The target is the UPF0235 protein ENS08_13500 from Chloroflexota.

Target sequence: MAKKEHRFVGGEGGAALAVRITPRARANEIVEVMDNGVVRIRLTASEKGDLNRALIEFLADVLGAPVDRLDIVAGETGREKLVSILDVDAAVVQQRLLNRMSG

Starting nanobody, numbered sequentially along its chain: EVQLVESGGGLVQAGGSLRLFCAASGFTVSDYLMAWLRQAPGKRREWVALIWTSGSLSYADSVKDRFTISRDNAKNTVSLQMNSLKPEDTAIYFCARLGNFRISLWGQGTQVTVSS

Structure prediction before any mutation:
Amino acid sequence: MAKKEHRFVGGEGGAALAVRITPRARANEIVEVMDNGVVRIRLTASEKGDLNRALIEFLADVLGAPVDRLDIVAGETGREKLVSILDVDAAVVQQRLLNRMSG
Amino acid sequence: EVQLVESGGGLVQAGGSLRLFCAASGFTVSDYLMAWLRQAPGKRREWVALIWTSGSLSYADSVKDRFTISRDNAKNTVSLQMNSLKPEDTAIYFCARLGNFRISLWGQGTQVTVSS
Repeated sequence: MAKKEHRFVGGEGGAALAVRITPRARANEIVEVMDNGVVRIRLTASEKGDLNRALIEFLADVLGAPVDRLDIVAGETGREKLVSILDVDAAVVQQRLLNRMSG
Repeated sequence: EVQLVESGGGLVQAGGSLRLFCAASGFTVSDYLMAWLRQAPGKRREWVALIWTSGSLSYADSVKDRFTISRDNAKNTVSLQMNSLKPEDTAIYFCARLGNFRISLWGQGTQVTVSS
């Protein structure tokens, strides 16, 4: 089986999302997009559970993209993670995140 | 004008060390997520190390415990200390700034060659 391909944003056709996660929350939600572009996210999953899968599934839902377009490329353990997203424009990512943030 | 300039690359024997520097102009490094990436011949570009605005650090598994990313806010630089170098660390190393959900700025890169 071929290894999962990782693409860097800034070359072609994708985005890179720096996230900071609060686990064990009451609900999955986008809390804010900070001025430096870091996205604060709450997830119901715990750090001992499948936090990375929960993050990928949540972001895929938010962005309207299949889970196989998302990859955690840094911070595989821990609460600060870099997520690569293939075939999506960074401006679309921003719009989707802002629209999903609860008012 | 906004730019990143890498330096410090060179030829080193396996087991040796190098320190790379990334000088930023036109913006303040501590305001952004900053990263080192590398691209080996015939391979895709990959993450090496990331320094968050908070000062937290993240590393690729392949370099963990051998490489250290750091930031000097007074000099507006980011550095990569590379110890216990292996031939598979041979690559062009790039400094990058993340912003607006992408890598928003790249340097030209600096070559690191590790001989056995």

Every structure and every effect on binding described here is computed rather than measured.

The first trial changes Trp52 to Phe in the binder's CDR2, where the tryptophan rests against target residues Ala18, Glu80 and Lys81. As far as binding the target goes, the mutation is predicted to be beneficial, and it enters the working design. Phe52 keeps the contacts with Glu80 and Lys81 and trades Ala18 for the target's Ala74 and Gly75. The smaller ring may fit this patch more comfortably while still offering a flat aromatic face.

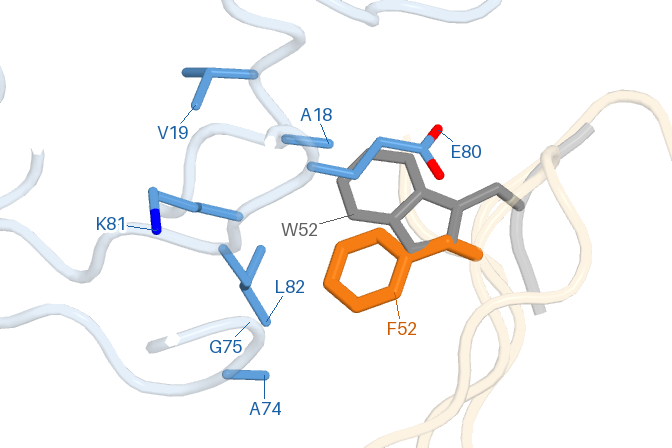
Trp52 to Phe, with the old side chain in gray, the new one in orange, and target residues including Ala18, Ala74, Gly75, Glu80 and Lys81 in blue. Throughout, dashed lines are the polar contacts of just the one model drawn; only those that persist from model to model count as bonds in the text.

The second trial changes Phe101 to Gly in CDR3. The phenylalanine forms a backbone-to-backbone hydrogen bond with target Ala16, and its ring lies among target Leu17, Val33, Ala90, Val93, Gln94 and Leu97. The change greatly decreases the binder's predicted affinity and is discarded. No reliable binding pose emerges, probably because glycine leaves a largely hydrophobic pocket empty and makes the loop more flexible.

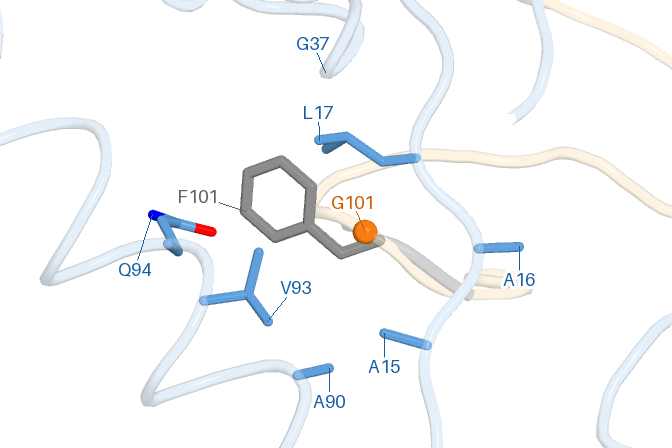
Phe101 to Gly, with target residues including Ala16, Leu17, Ala90, Val93 and Gln94.

Consider next Ser54 to Arg in CDR2, where the serine hydrogen-bonds to target Glu80. Relative to the working design, predicted affinity is neither clearly raised nor lowered, so serine stays. Arg54 lies against target Glu80 and Arg20 without that hydrogen bond. Any benefit from the added contact may be offset by repulsion between the two arginines.

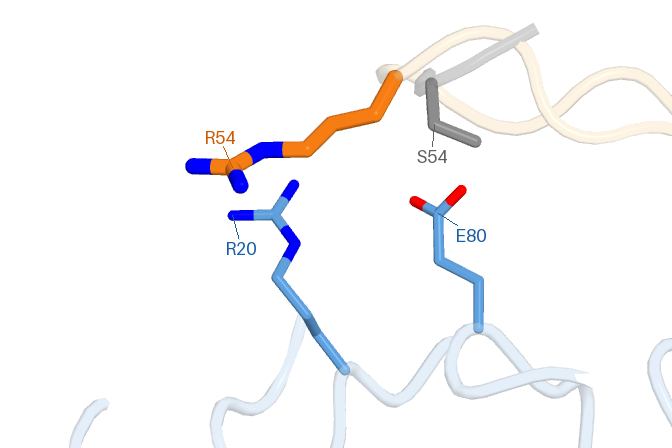
Ser54 to Arg, beside target Arg20 and Glu80.

The fourth trial changes Leu98 to Phe, at a CDR3 position touching target Phe8 and Leu82. Under this mutation, computed affinity hardly moves, and leucine is retained. The ring keeps Leu82 and meets target Ala16 in place of Phe8, which looks like an even exchange of hydrophobic contacts.

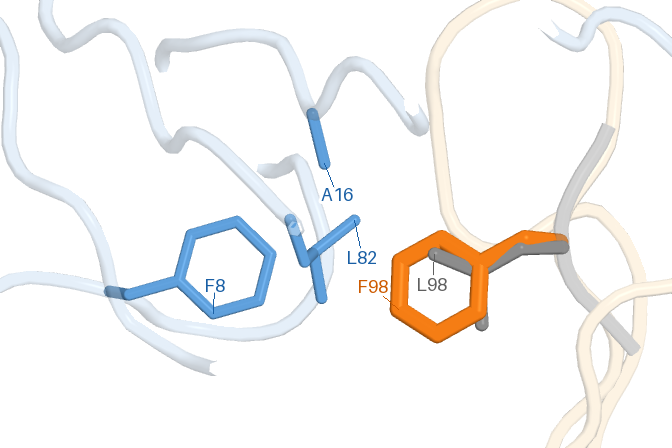
Leu98 to Phe, with target Phe8, Ala16 and Leu82.

The fifth trial changes Ser58 to Leu in CDR2, where the serine sits against target Ala74. The mutation is predicted to be detrimental to binding and is dropped. Leu58 reaches beyond Ala74 to target Glu80, Lys81 and Leu82, and the binder shifts. Its Trp47 and Phe52 find new partners, but Phe52 leaves Glu80, and its Asp31 and Tyr32 both lose target Asn36. The larger side chain seems to gain local contact at the expense of the fit elsewhere.

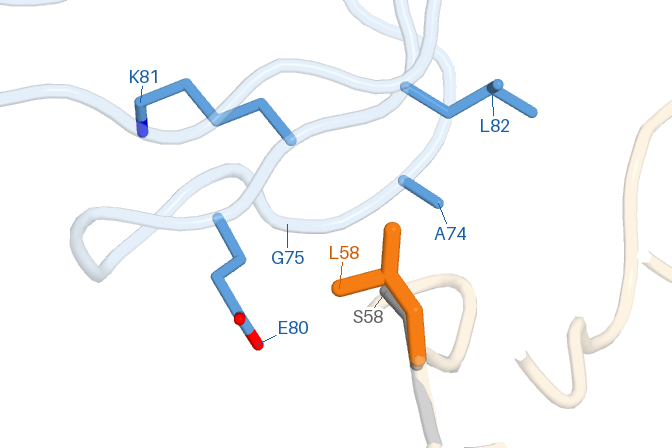
Ser58 to Leu, with the old binder laid onto the new pose near target Ala74, Gly75, Glu80, Lys81 and Leu82.

The sixth trial combines Asn100 to Asp and Ile103 to Val, both in CDR3. Asn100 only grazes target Gly37 and Ala90, while Ile103 contacts target Phe8 and Gly10. Together the changes increase the binder's predicted affinity, and both join Phe52 in the working design. Each new residue keeps its predecessor's contacts, while binder Ser58 gains a hydrogen bond to the backbone of target Gly75. The local contacts do not explain the gain, and neither mutation can be credited alone.

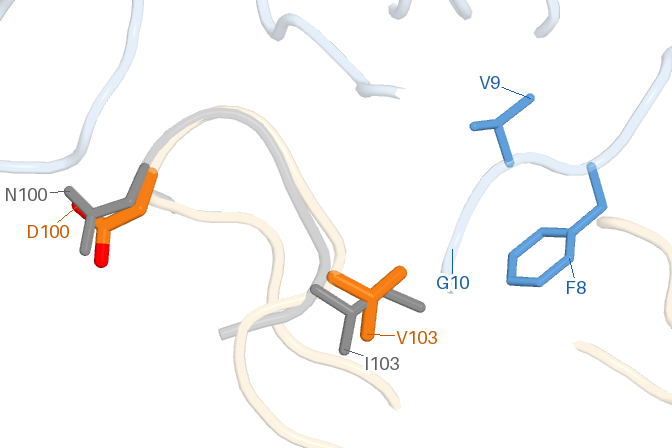
The Ile103 to Val and Asn100 to Asp variant, with target Phe8, Val9 and Gly10.

Now consider Phe101 to Leu, replacing the CDR3 ring that sits between the target's Leu17, Val33 and the helix running from Ala90 to Leu97. Relative to the working design, predicted affinity is sharply lowered, so Phe101 stays. Leucine preserves the backbone bond to target Ala16 and still touches Leu17, Val93, Gln94 and Leu97, but misses Val33 and Ala90. Hydrophobicity alone is apparently insufficient, and the pocket seems to need the ring's reach and shape.

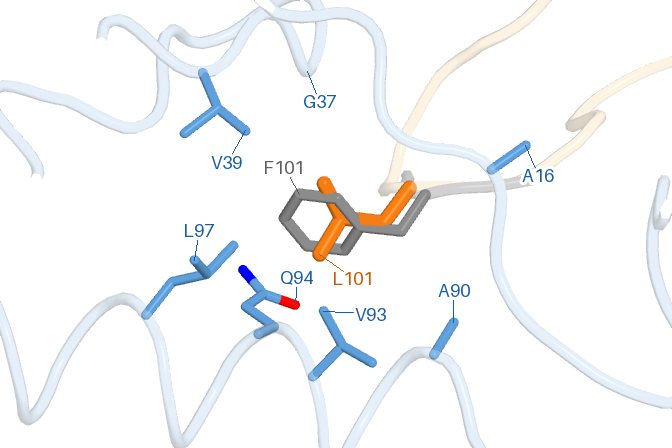
Phe101 to Leu, with target residues including Ala16, Ala90, Val93, Gln94 and Leu97.

The eighth trial changes Phe52 to Val, removing the CDR2 ring that lies against target Glu80 and Lys81. Under this mutation, modelled affinity moves steeply downward, and the working design is unchanged. The binder can no longer be placed on the target with confidence. A short, branched side chain probably cannot cover the surface that phenylalanine or tryptophan does.

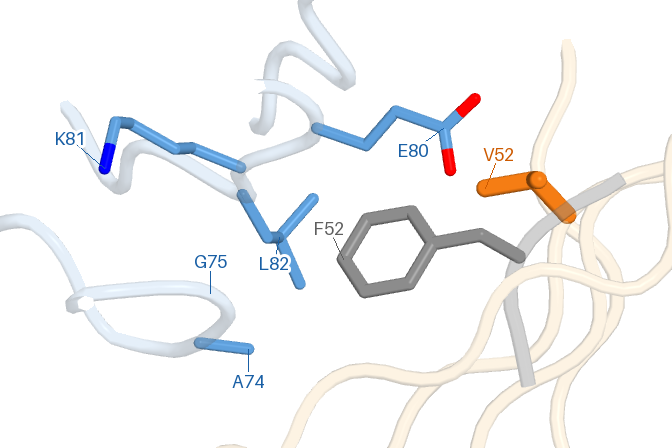
Phe52 to Val, with target Ala74, Gly75, Glu80, Lys81 and Leu82.

The ninth trial changes Phe52 to Tyr, adding a hydroxyl to the same ring beside target Glu80 and Lys81. As far as predicted binding goes, this is strongly detrimental, and it is not kept. There is no dependable pose from which to read contacts. Bulk alone is an unlikely cause, since the larger tryptophan is accommodated. The hydroxyl may instead point where it has no room or no hydrogen-bonding partner.

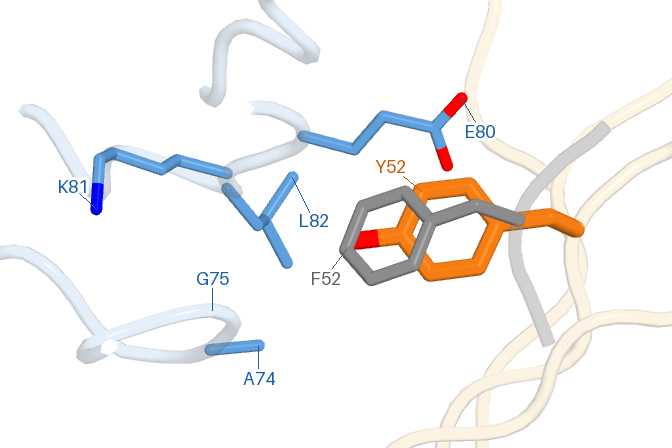
Phe52 to Tyr, with target Ala74, Gly75, Glu80, Lys81 and Leu82.

The tenth trial pairs Asp31 to Ser with Phe52 to Tyr. Asp31, in CDR1, makes a backbone hydrogen bond to target Asn36, and Phe52 rests on target Glu80 and Lys81. The pair greatly decreases the binder's computed affinity and is set aside. In an altered pose, Ser31 and Tyr52 merely brush other parts of the target, and binder Ser54, Ser56 and Ser58 lose their hydrogen bonds to target Glu80 and Gly75. Tyr52 is damaging enough alone to account for the result, and Ser31 does not rescue it.

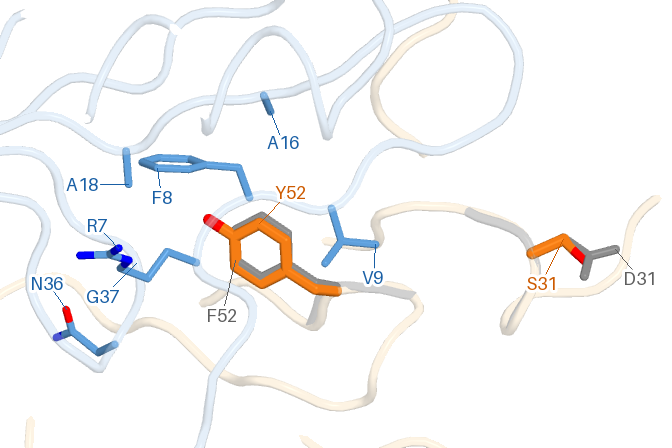
Phe52 to Tyr and Asp31 to Ser, with the old binder laid onto the new pose near target residues including Arg7, Phe8, Ala18 and Asn36.

Consider Tyr32 to Asn in CDR1, where the tyrosine leans on target Asn36. Relative to the working design, predicted affinity is much lower, and tyrosine is retained. Asn32 makes no lasting contact and the pose changes. Binder Asp31 loses its bond to Asn36, and binder Asp61 approaches the like-charged target Glu76. The ring may help seat CDR1 against the target loop and so orient the whole binder.

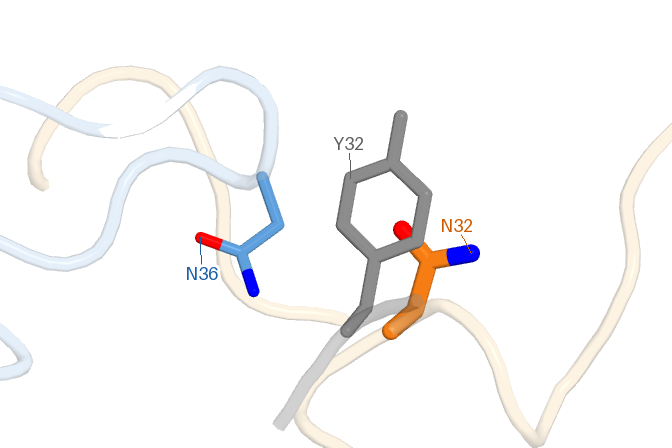
Tyr32 to Asn, beside target Asn36.

The twelfth trial repeats Ser54 to Arg, now with Asp100 and Val103 in the binder, again replacing a serine bonded to target Glu80. Under this mutation, predicted affinity moves downward, so arginine is not adopted. Arg54 again meets target Glu80 and Arg20, while binder Phe101 loses target Ala90 and binder Val103 loses target Gly10. Repulsion from Arg20 is a plausible cost, though the contacts do not establish why the mutation is neutral in one background and harmful in this one.

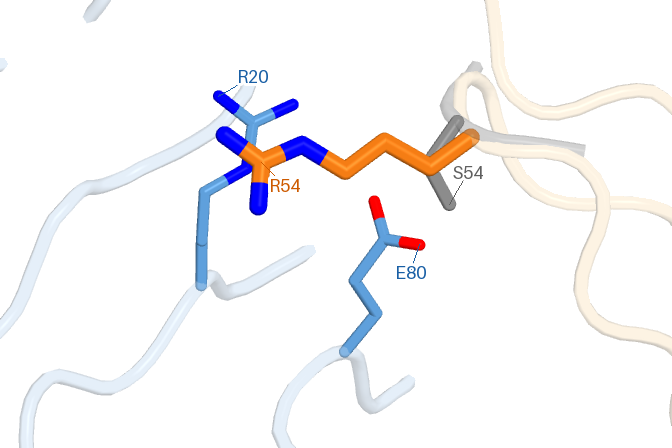
Ser54 to Arg, with target Arg20 and Glu80.

The thirteenth trial changes Ser54 to Gln, at the same CDR2 position facing target Glu80. For binding the target, the mutation is predicted to be beneficial, and it joins the working design. Gln54 lies against both Arg20 and Glu80, hydrogen-bonding to the former and, through its backbone, to the latter. Binder Ser56 also gains a backbone bond to Glu80. A neutral amide probably suits this charged pair because it offers reach and hydrogen bonding without repulsion. Binder Phe101 loses target Ala90 here too, so that loss alone is unlikely to explain the arginine result.

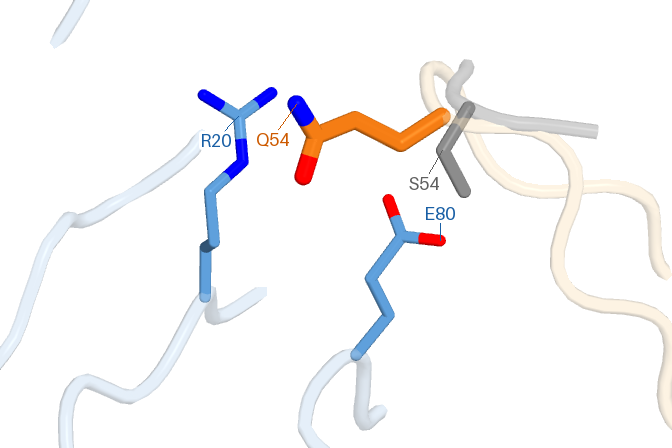
Ser54 to Gln, with target Arg20 and Glu80.

The fourteenth trial returns to Leu98 to Phe in CDR3, where the leucine now touches only target Leu82. The change does not appreciably alter the binder's predicted affinity, and leucine stays. Phe98 adds target Ala16, while binder Phe101 and Val103 pick up target Ala90 and Val9, respectively. Either hydrophobic side chain appears to cover Leu82 adequately, and extra contacts need not bring a gain.

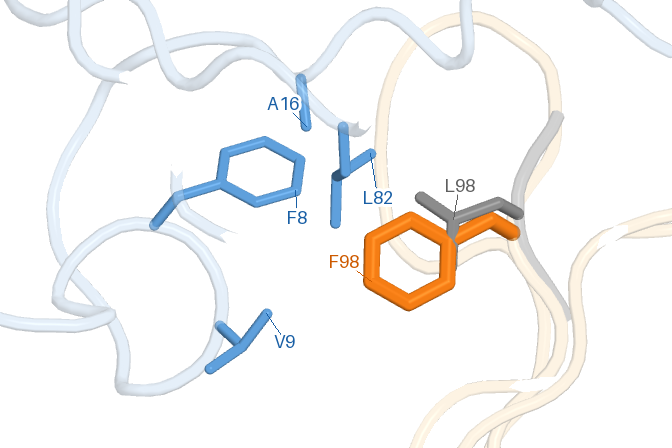
Leu98 to Phe, with target Phe8, Val9, Ala16 and Leu82.

Consider Tyr32 to Ser, another replacement of the CDR1 ring that contacts target Asn36. Relative to the working design, computed affinity is greatly lowered, and the mutation is discarded. Like asparagine, serine finds no stable contact. The binder moves, its Asp31 loses Asn36, its Thr53 loses a hydrogen bond to target Arg20, and its Asp61 nears target Glu76. The similar behavior of two small polar residues supports a positioning role for the ring.

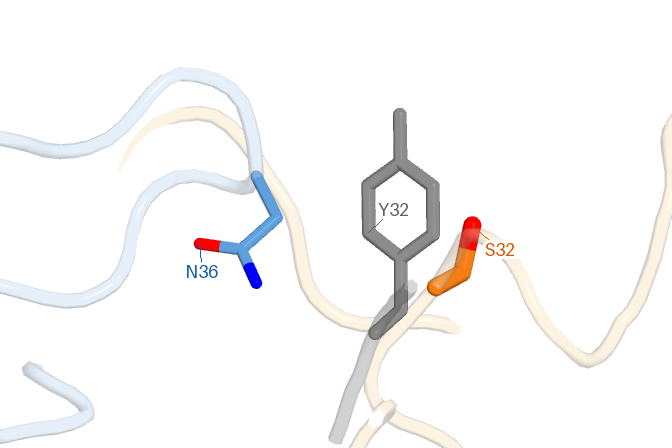
Tyr32 to Ser, beside target Asn36.

The sixteenth trial combines Phe52 to Leu with Phe101 to Tyr. Phe52 now touches target Ala74, Glu80, Lys81 and Leu82, while Phe101 bonds to the backbone of target Ala16 and fills the pocket beside Leu17. Under these mutations, predicted affinity moves far downward, and neither is kept. No trustworthy pose results. Losing the ring at position 52 or burying a hydroxyl at position 101 could be responsible, but the trial cannot separate them.

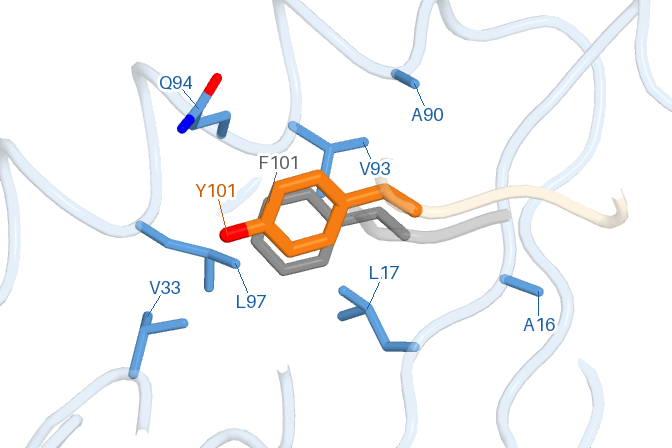
Phe101 to Tyr, with target Ala16, Leu17, Val33, Ala90, Val93, Gln94 and Leu97.

The best design overall carries Trp52 to Phe, Ser54 to Gln, Asn100 to Asp and Ile103 to Val. It is predicted to bind far better than the starting nanobody, and its interface is modelled with confidence.

Final sequence: EVQLVESGGGLVQAGGSLRLFCAASGFTVSDYLMAWLRQAPGKRREWVALIFTQGSLSYADSVKDRFTISRDNAKNTVSLQMNSLKPEDTAIYFCARLGDFRVSLWGQGTQVTVSS

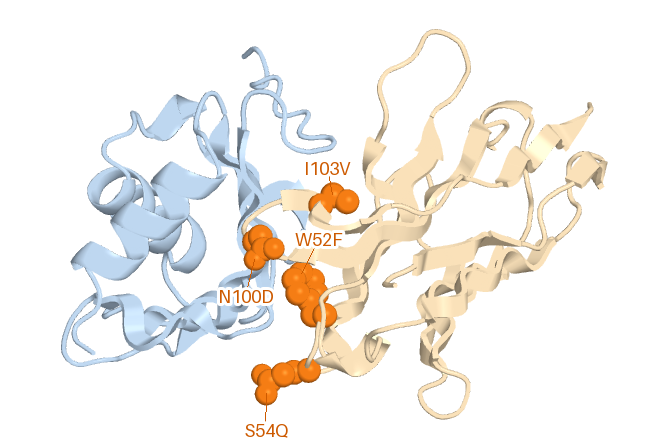
The final complex, with the target in pale blue, the binder in pale orange, and side chains that differ from the start as orange spheres.

Against this target, the predictions favor a binder built around three aromatic residues. Phe101 fills the hydrophobic pocket formed by target Leu17, Val33, Val93 and Leu97, while its backbone and that of binder Arg102 pair with target Ala16. Phe52 covers target Ala74 and the strand from Glu80 to Leu82, and Tyr32 rests on target Asn36. Around Phe52, the predictions favor neutral polar residues: Thr53 and Gln54 bond to target Arg20 and Glu80, Ser56 to Glu80, and the small Ser58 to the backbone of target Gly75. In CDR3, Asp100 and Val103 are favored as a pair, and position 98 accepts either leucine or phenylalanine.

The predictions argue against replacing any of the three rings with a smaller, nonaromatic side chain, and against adding a hydroxyl at position 52. They also disfavor the bulk of leucine at position 58, and they offer no reward for a positive charge at position 54, next to the target's Arg20.